Redesigning an antibody Fv against a SnoaL-like protein

The starting design is an antibody Fv that rests its heavy CDR-H2 and light CDR-L1 and CDR-L3 loops on a SnoaL-like domain-containing protein from Venturiales.

Target: MKLAFILSTATFAWATELRPNPKATPNCPGRPVSPAEQLCIFKDFVNLFYIKKDIPTAFQTHVLESYIQHNPNFPSGRQIAQDGLAKYIPPLNITVAKISLSDSTGWVMAKQVTAAQHAEGKGAYTVVVDVFRMDGSCVVEHWDVVQPRPVGASNPLAMLDRQGFGDVVRGCDAKVR

Starting design: VH: EVQLVESGGGLVQPGGSLRLSCAASGFTLSSYPMSWVRQAPGKGLEWVSVILQQGFTDYADSVKGRFTISRHNSKNTLYLQMNSLRAEDTAVYYCARNGKGLDVWGQGTTVTVSS VL: DIVMTQSPSFLSASVGDRVTITCRASQGSKYSKVAWYQQKPGKAPKLLIYANSKLHSGVPSRFSGSGSGTEFTLTISSLQPEDFATYYCQQEYVFFSMTFGQGTKLEIK

In silico complex, binder last:
């Protein structure tokens, strides 16, 4: 067919996006992207997840259906992670302190204050480092490290002091969806 | 020996407040999800609340907005702050460790809410 | 919230009998996990089975669990005098309210 031959390279990308697939998302399965594009995609994921706390959109836009989870309490799978995190994340007060992306591995360091810590009124919080593996445009795997900051920490600089963390998701020109 | 010991139960009037404590020994409390479970007289078990290692919390609908689960890591102690108490909150309250299942339970502490 | 419904609510049986208790979840997924507990009067509950079918350390092998999705069972293969108690199932994933079934009282016939 003449049309299929002319569009062979472009139609492959289009054909993936044109067919309904209840397991597919706008960025998954992964497509090749430049490092700069990948960072912008990761920043959009961070904005949706940590800042807007729009967990359904974050996961339906950016996360692979089979999403591999290494947190000890959470099973693998996009839908179960989405459903559970939609319950747990919105009540938190979250400050994103740092993000980084290198070798398709995204890192988020965030300060979070739970309802319990807020009710205590003692300045306690938790620092979470979330690590995400990306496959091109797609978030596919997650690890985390969690450290509570207790009341009365002996180090006066413990742990993640506020230093005017800026808009860490800013600075992208590309559309990421 | 792994052990949980609840305290702080007692008699309280409706609308009152009470704070339960659960002292853990033989393990680091913050390394596990921890739950509160209650049992009204002659009734079945009712899950009340959980706190995860990273501090995420969840509550049964019947207590949401009135109860707050928390922990103090250096004291290795779990807490349940109960406000706006009602007669239906009368129960034995257990703390439990979320290992593989709820694998460690305390002996329970009794809360009675009556005029 | 997931409702866990046990059947039967009461069961009368003799020592040596095989008994089965069923627990149904109002919704399930391939990630749903159920635990089973035994409780005797005046005592805290005791874990028997976790993750649908895994036997907790120190629990006799006459206890077994099975099931997936929305239907789960606890089986006692040869009932012993110490097994007369109340049994509870529980949805054990923190993502889905960790609700208990209403209980099954197992009485001596």
């Amino acid at each position: 067919m003449k049309l299929a031959f002319i569009l062979s390279t472009a139609t492959f990308a289009w054909a993936t996006e044109l067919r309904p697939n209840p397991k597919a998302t706008p960025n998954c399965p992964g497509r090749p992207v430049s490092p700069a594009e990948q960072l912008c995609i990761f920043k959009d994921f961070v904005n949706l997840f940590y800042i807007k706390k729009d967990i359904p959109t974050a996961f339906q836009t950016h996360v692979l259906e089979s999403y591999i989870q290494h947190n000890p309490n959470f099973p693998s799978g996009r839908q179960i992670a989405q459903d559970g995190l939609a319950k747990y994340i919105p009540p938190l007060n979250i400050t994103v302190a740092k993000i980084s992306l290198s070798d398709s591995t995204g890192w988020v360091m965030a300060k979070q204050v739970t309802a319990a810590q807020h009710a205590e009124g003692k300045g306690a919080y938790t620092v979470v480092v979330d690590v995400f593996r990306m496959d091109g445009s797609c978030v596919v795997e997650h690890w985390d490290v969690v450290q509570p900051r207790p009341v009365g920490a002996s180090n006066p600089l413990a742990m993640l002091d506020r230093q005017g963390f800026g808009d860490v998701v800013r600075g992208c020109d590309a559309k990421v969806r | 020996e792994v052990q949980l010991v609840e305290s702080g139960g007692g008699l309280v009037q409706p609308g009152g407040s009470l704070r339960l404590s659960c002292a853990a020994s033989g393990f680091t409390l913050s390394s596990y999800p921890m739950s509160w479970v209650r049992q009204a007289p002659g009734k079945g078990l009712e899950w009340v609340s959980v706190i995860l290692q990273q501090g995420f919390t969840d509550y049964a609908d019947s207590v949401k907005g009135r109860f707050t689960i928390s922990r103090h890591n250096s004291k290795n102690t779990l807490y349940l702050q109960m406000n706006s108490l009602r007669a239906e909150d009368t129960a034995v309250y257990y703390c439990a460790r979320n290992g593989k299942g709820l694998d460690v339970w305390g002996q329970g502490t009794t809360v009675t809410v009556s005029s | 919230d997931i409702v866990m419904t046990q059947s039967p609510s009461f069961l009368s049986a003799s020592v040596g009998d095989r008994v089965t208790i069923t627990c149904r979840a109002s919704q399930g997924s391939k990630y749903s996990k159920v635990a089973w507990y035994q409780q005797k009067p005046g005592k805290a509950p005791k874990l028997l089975i976790y993750a649908n079918s895994k036997l907790h350390s120190g629990v006799p092998s006459r206890f077994s669990g099975s099931g997936s999705g929305t239907e789960f069972t606890l089986t006692i293969s040869s009932l012993q005098p110490e097994d007369f108690a109340t049994y509870y199932c529980q949805q054990e994933y923190v993502f889905f309210s960790m609700t208990f079934g209403q209980g099954t009282k197992l009485e001596i016939k």

Numbering is sequential along each chain, and antibody residues are marked heavy or light. Light F95 lies between a target loop (F74, P75) and helix (I80 to Y88), while heavy L52 and F56 both meet target F74 and Y88. All structures and binding effects here are a model's predictions, plausible but unmeasured. Each variant is compared with its parent, the best design so far.

1. The changes are heavy Q54Y, light Y93L and light F95N. In the parent, the glutamine touches target V146, the tyrosine touches target P75, and the phenylalanine spans loop and helix. The variant is a poorer predicted binder. The pose shifts, and light N95 hydrogen-bonds to the target I80 backbone and touches G84, while the other new residues make little contact. Lost aromatic packing probably outweighs the new bond.

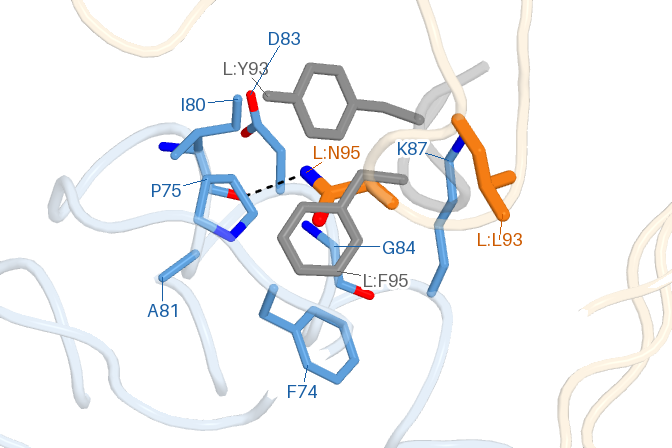
Light F95N and Y93L near target F74, P75 and I80, with old side chains gray, new ones orange and target residues blue. Here and below, any dashes link polar atoms that lie close in one sampled model; the text counts only contacts that most of the models share.

2. Heavy L52G removes a side chain lying against target F74 and Y88, heavy Q54Y alters the contact with target V146, and light S32A changes a residue with no steady partner. By the model, this variant is much less likely to bind. It cannot be placed reliably, so the lost leucine packing is only a possible cause.

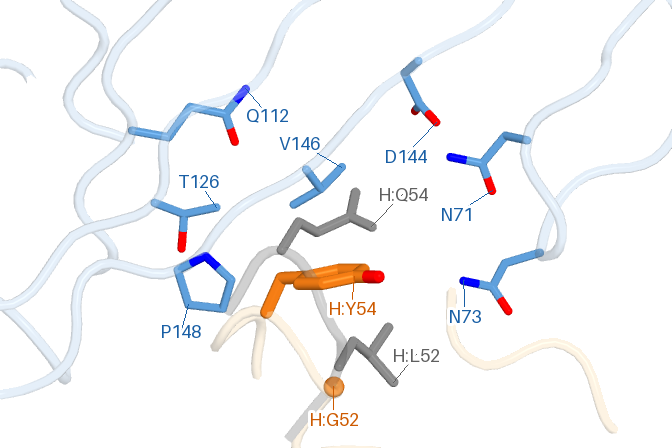
Heavy Q54Y and L52G near target N73 and V146.

3. Heavy G55R, heavy D58S and light F95Y replace a glycine grazing target T114, the salt-bridge partner of target K87, and the ring between loop and helix. Predicted binding is far poorer, and no clear pose emerges. Losing the charge pair or burying a hydroxyl could each contribute.

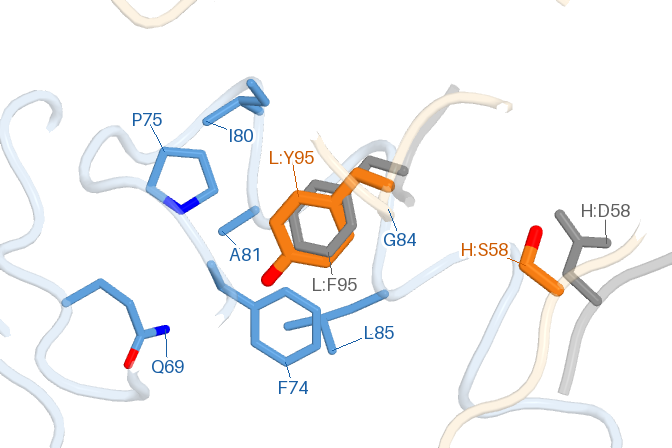
Light F95Y and heavy D58S with target F74, I80 and G84.

4. Light F95L alone replaces the ring contacting target F74, P75, I80, A81, G84 and Y88. The model finds binding less likely and the pose uncertain. Since leucine is also hydrophobic, the site appears to need phenylalanine's size or flat shape.

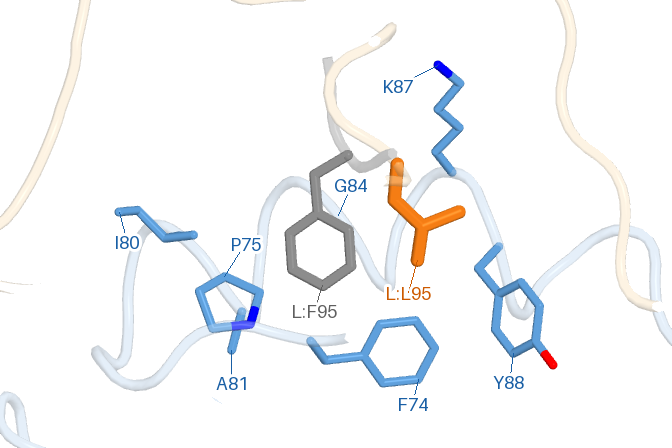
Light F95L among target F74, I80, G84 and Y88.

5. Light F95L now joins heavy Q53W and light Y31W. The old glutamine hydrogen-bonds to target N73, and the old tyrosine to the target S76 backbone. This is a much poorer predicted binder, with no dependable pose. The bulky tryptophans may disrupt those bonds, compounding the loss of the phenylalanine.

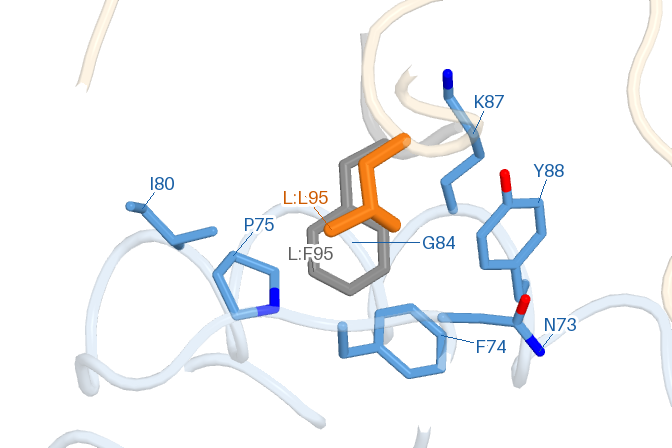
Light F95L beside target N73, F74 and Y88.

6. Heavy T57D, light Y93R and light F96V change residues that respectively graze target Y88, touch P75 and touch I80. Binding is less likely, by the model. No placement is reliable enough to explain why, though new charges may suit these largely nonpolar neighbors badly.

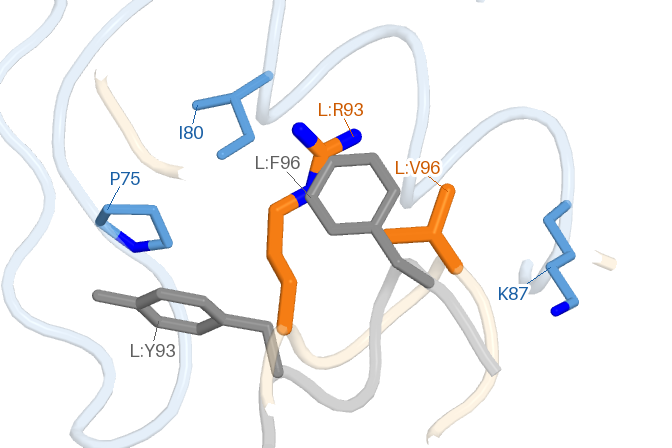
Light F96V and Y93R near target P75, I80 and K87.

7. Heavy P33H and G55Q enlarge residues that skim target N73 and T114, while light Y31S removes a ring from target P75, S76 and I80. The result is a poorer predicted binder of uncertain pose. The missing ring is a plausible cause, as is crowding.

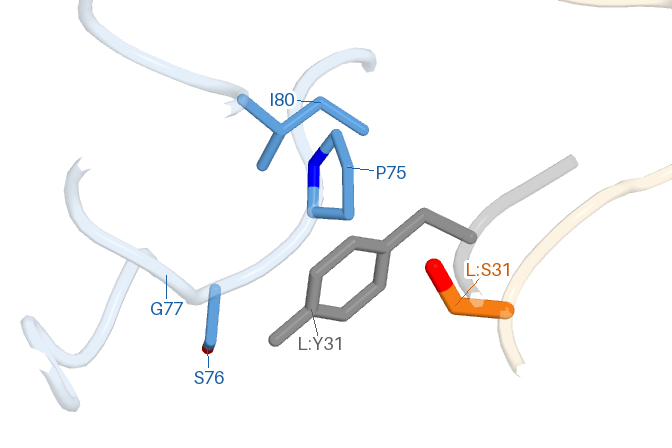
Light Y31S, overlaid on the parent's pose, with target P75, S76 and I80.

8. Light S29Y enlarges a serine that has no lasting contact with the target. By the model, the variant is more likely to bind, and it becomes the parent. The tyrosine lies against target Q79, I80 and D83 and hydrogen-bonds to D83, apparently supplying both reach and a well-placed hydroxyl. As the pose shifts, light D1 forms a salt bridge with target K87, and heavy F56 leaves target F74, I89 and L92.

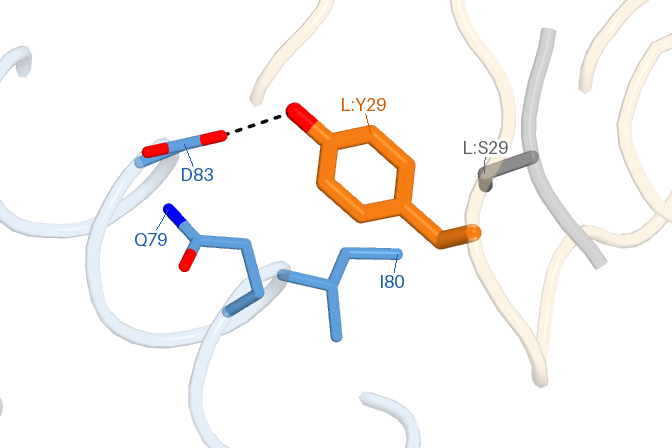
Light S29Y beside target Q79, I80 and D83.

9. Heavy D58W replaces an aspartate now hydrogen-bonded to target Y88, while heavy N98G and light S32W change residues without steady target partners. This is a better predicted binder, and all three changes carry forward. The pose moves again, with heavy W58 against target Y88 and light W32 against target I80. Covering these side chains with broad rings probably helps, although no change is tested alone.

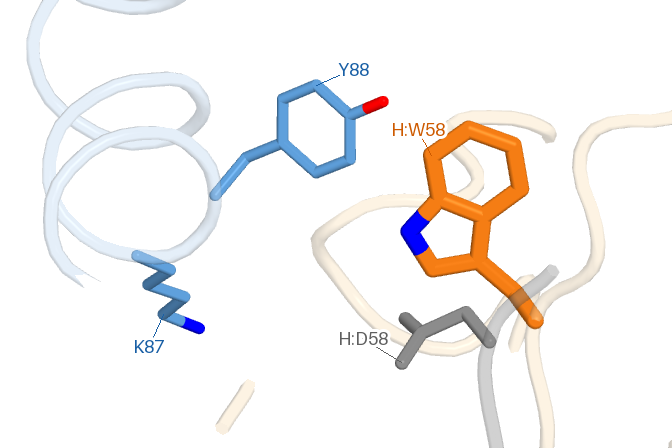
Heavy D58W beside target K87 and Y88.

10. Heavy Q54V, heavy W58F and light Y29K alter the contacts with target V146, Y88 and the Q79, I80 and D83 patch, respectively. The model rates binding much less likely and settles on no pose. Lysine could in principle pair with target D83, but may be a poor substitute for a ring.

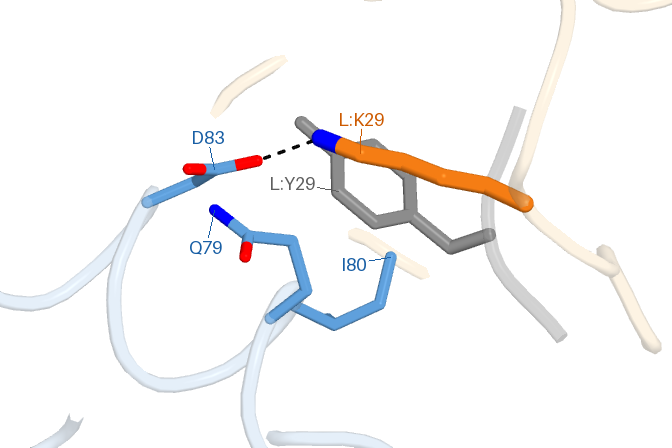
Light Y29K beside target Q79, I80 and D83.

11. The changes are heavy L52F, heavy F56D and light Y31L. In this parent, the leucine meets target N73, the phenylalanine target T126 and V146, and the tyrosine target S66, S76 and G77. Predicted binding falls sharply. Without a trustworthy pose the cause stays open, but placing a charge against target V146 could be costly.

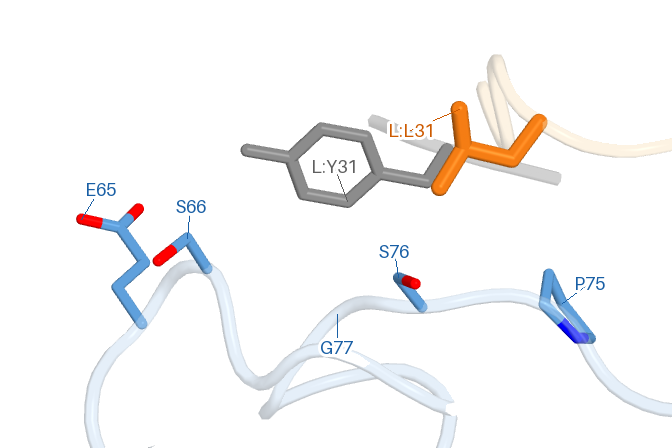
Light Y31L near target S66, S76 and G77.

12. Light Y31R, Y93F and F96R come together. Light Y31 lies by target S76, light Y93 touches target F74 and P75 and hydrogen-bonds to the I80 backbone, and light F96 meets target I80, D83 and K87. The variant is a far poorer predicted binder, and its position is unresolved. Losing the hydroxyl's bond and trading rings for charges may both hurt.

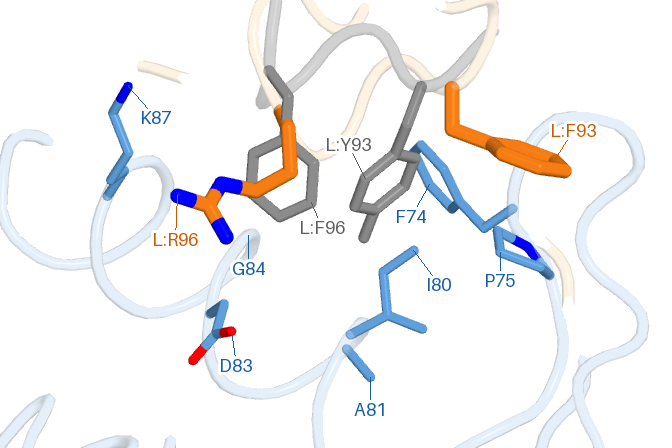
Light Y93F and F96R near target F74, I80, D83 and K87.

13. Light Y29D, F95Y and F96I change rings along the target helix, which touch D83, Y88 and K87, respectively. By the model, binding becomes much less likely. Light D29 loses hold of the target, perhaps repelled by its D83. Light Y95 keeps only target F74, while light I96 retains target I80 and D83. Reduced coverage of the helix is the likely cost.

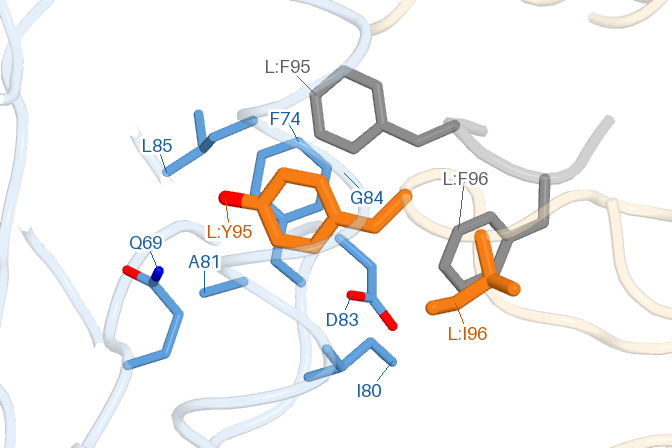
Light F95Y and F96I near target F74, I80 and D83.

14. Light Y29S alone restores serine where tyrosine meets target Q79, I80 and D83. This gives a much poorer predicted binder. Serine merely brushes target I80, the bond to D83 disappears, and light K30 loses a salt bridge with target E65. The tyrosine therefore seems to anchor its loop.

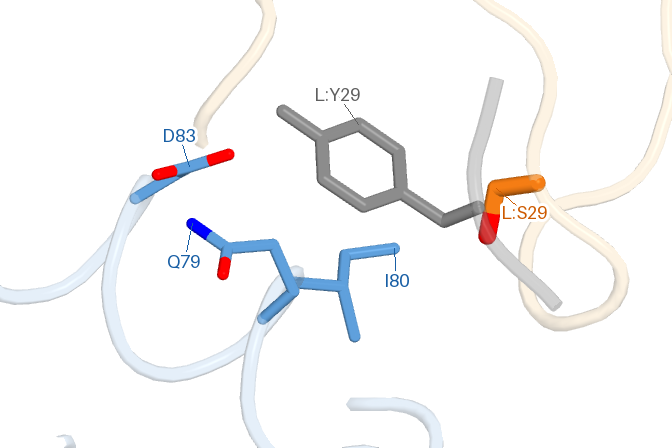
Light Y29S beside target Q79, I80 and D83.

15. Heavy T57I and light N52A change residues with no steady target contact, and light F96L replaces the ring on target I80, D83 and K87. The model finds this variant more likely to bind, and all three changes are kept. Light L96 only grazes target K87, and the other two still lack partners, so their own contacts do not explain the gain. It may be indirect, since heavy L52, F56 and W58 now reach target F74, Y88 and K87, respectively, although heavy F56 leaves target V146.

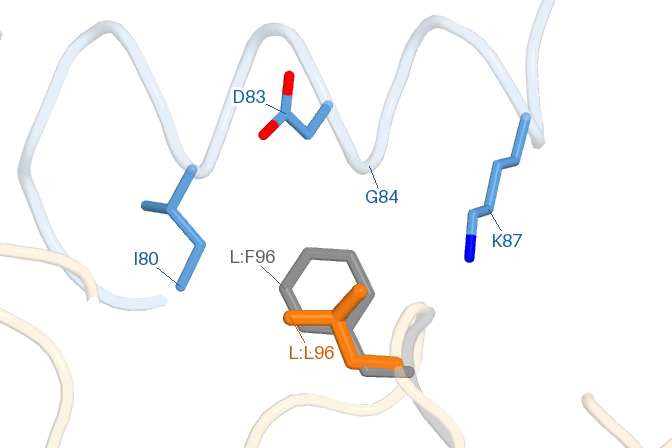
Light F96L near target I80, D83 and K87.

Variant 15 is the best overall, a far better predicted binder than the start, with a confidently modelled interface. It carries heavy T57I, D58W and N98G, and light S29Y, S32W, N52A and F96L.

Final design: VH: EVQLVESGGGLVQPGGSLRLSCAASGFTLSSYPMSWVRQAPGKGLEWVSVILQQGFIWYADSVKGRFTISRHNSKNTLYLQMNSLRAEDTAVYYCARGGKGLDVWGQGTTVTVSS VL: DIVMTQSPSFLSASVGDRVTITCRASQGYKYWKVAWYQQKPGKAPKLLIYAASKLHSGVPSRFSGSGSGTEFTLTISSLQPEDFATYYCQQEYVFLSMTFGQGTKLEIK

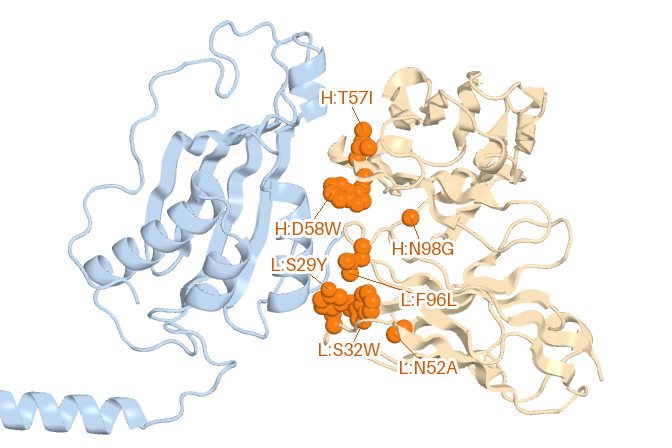
The final complex, with the target pale blue, the binder pale orange and side chains that differ from the start as orange spheres.

The predictions favor aromatic side chains along the target helix from Q79 to Y88 and the neighboring loop. Single changes give the clearest evidence: tyrosine at light 29, which packs against the helix and hydrogen-bonds to target D83, and phenylalanine at light 95, against target F74, G84 and Y88. Combined changes lend weaker support to tryptophans at light 32 and heavy 58, covering target I80 and Y88, and to hydrogen-bonding tyrosines at light 31 and 93. Heavy L52 and F56 add hydrophobic packing, heavy Q53 bonds to target N73, and heavy Q54 touches target V146, while light 96 needs no ring. The model disfavors shrinking light 29 or 95 and, less certainly, replacing the interface rings with charged side chains.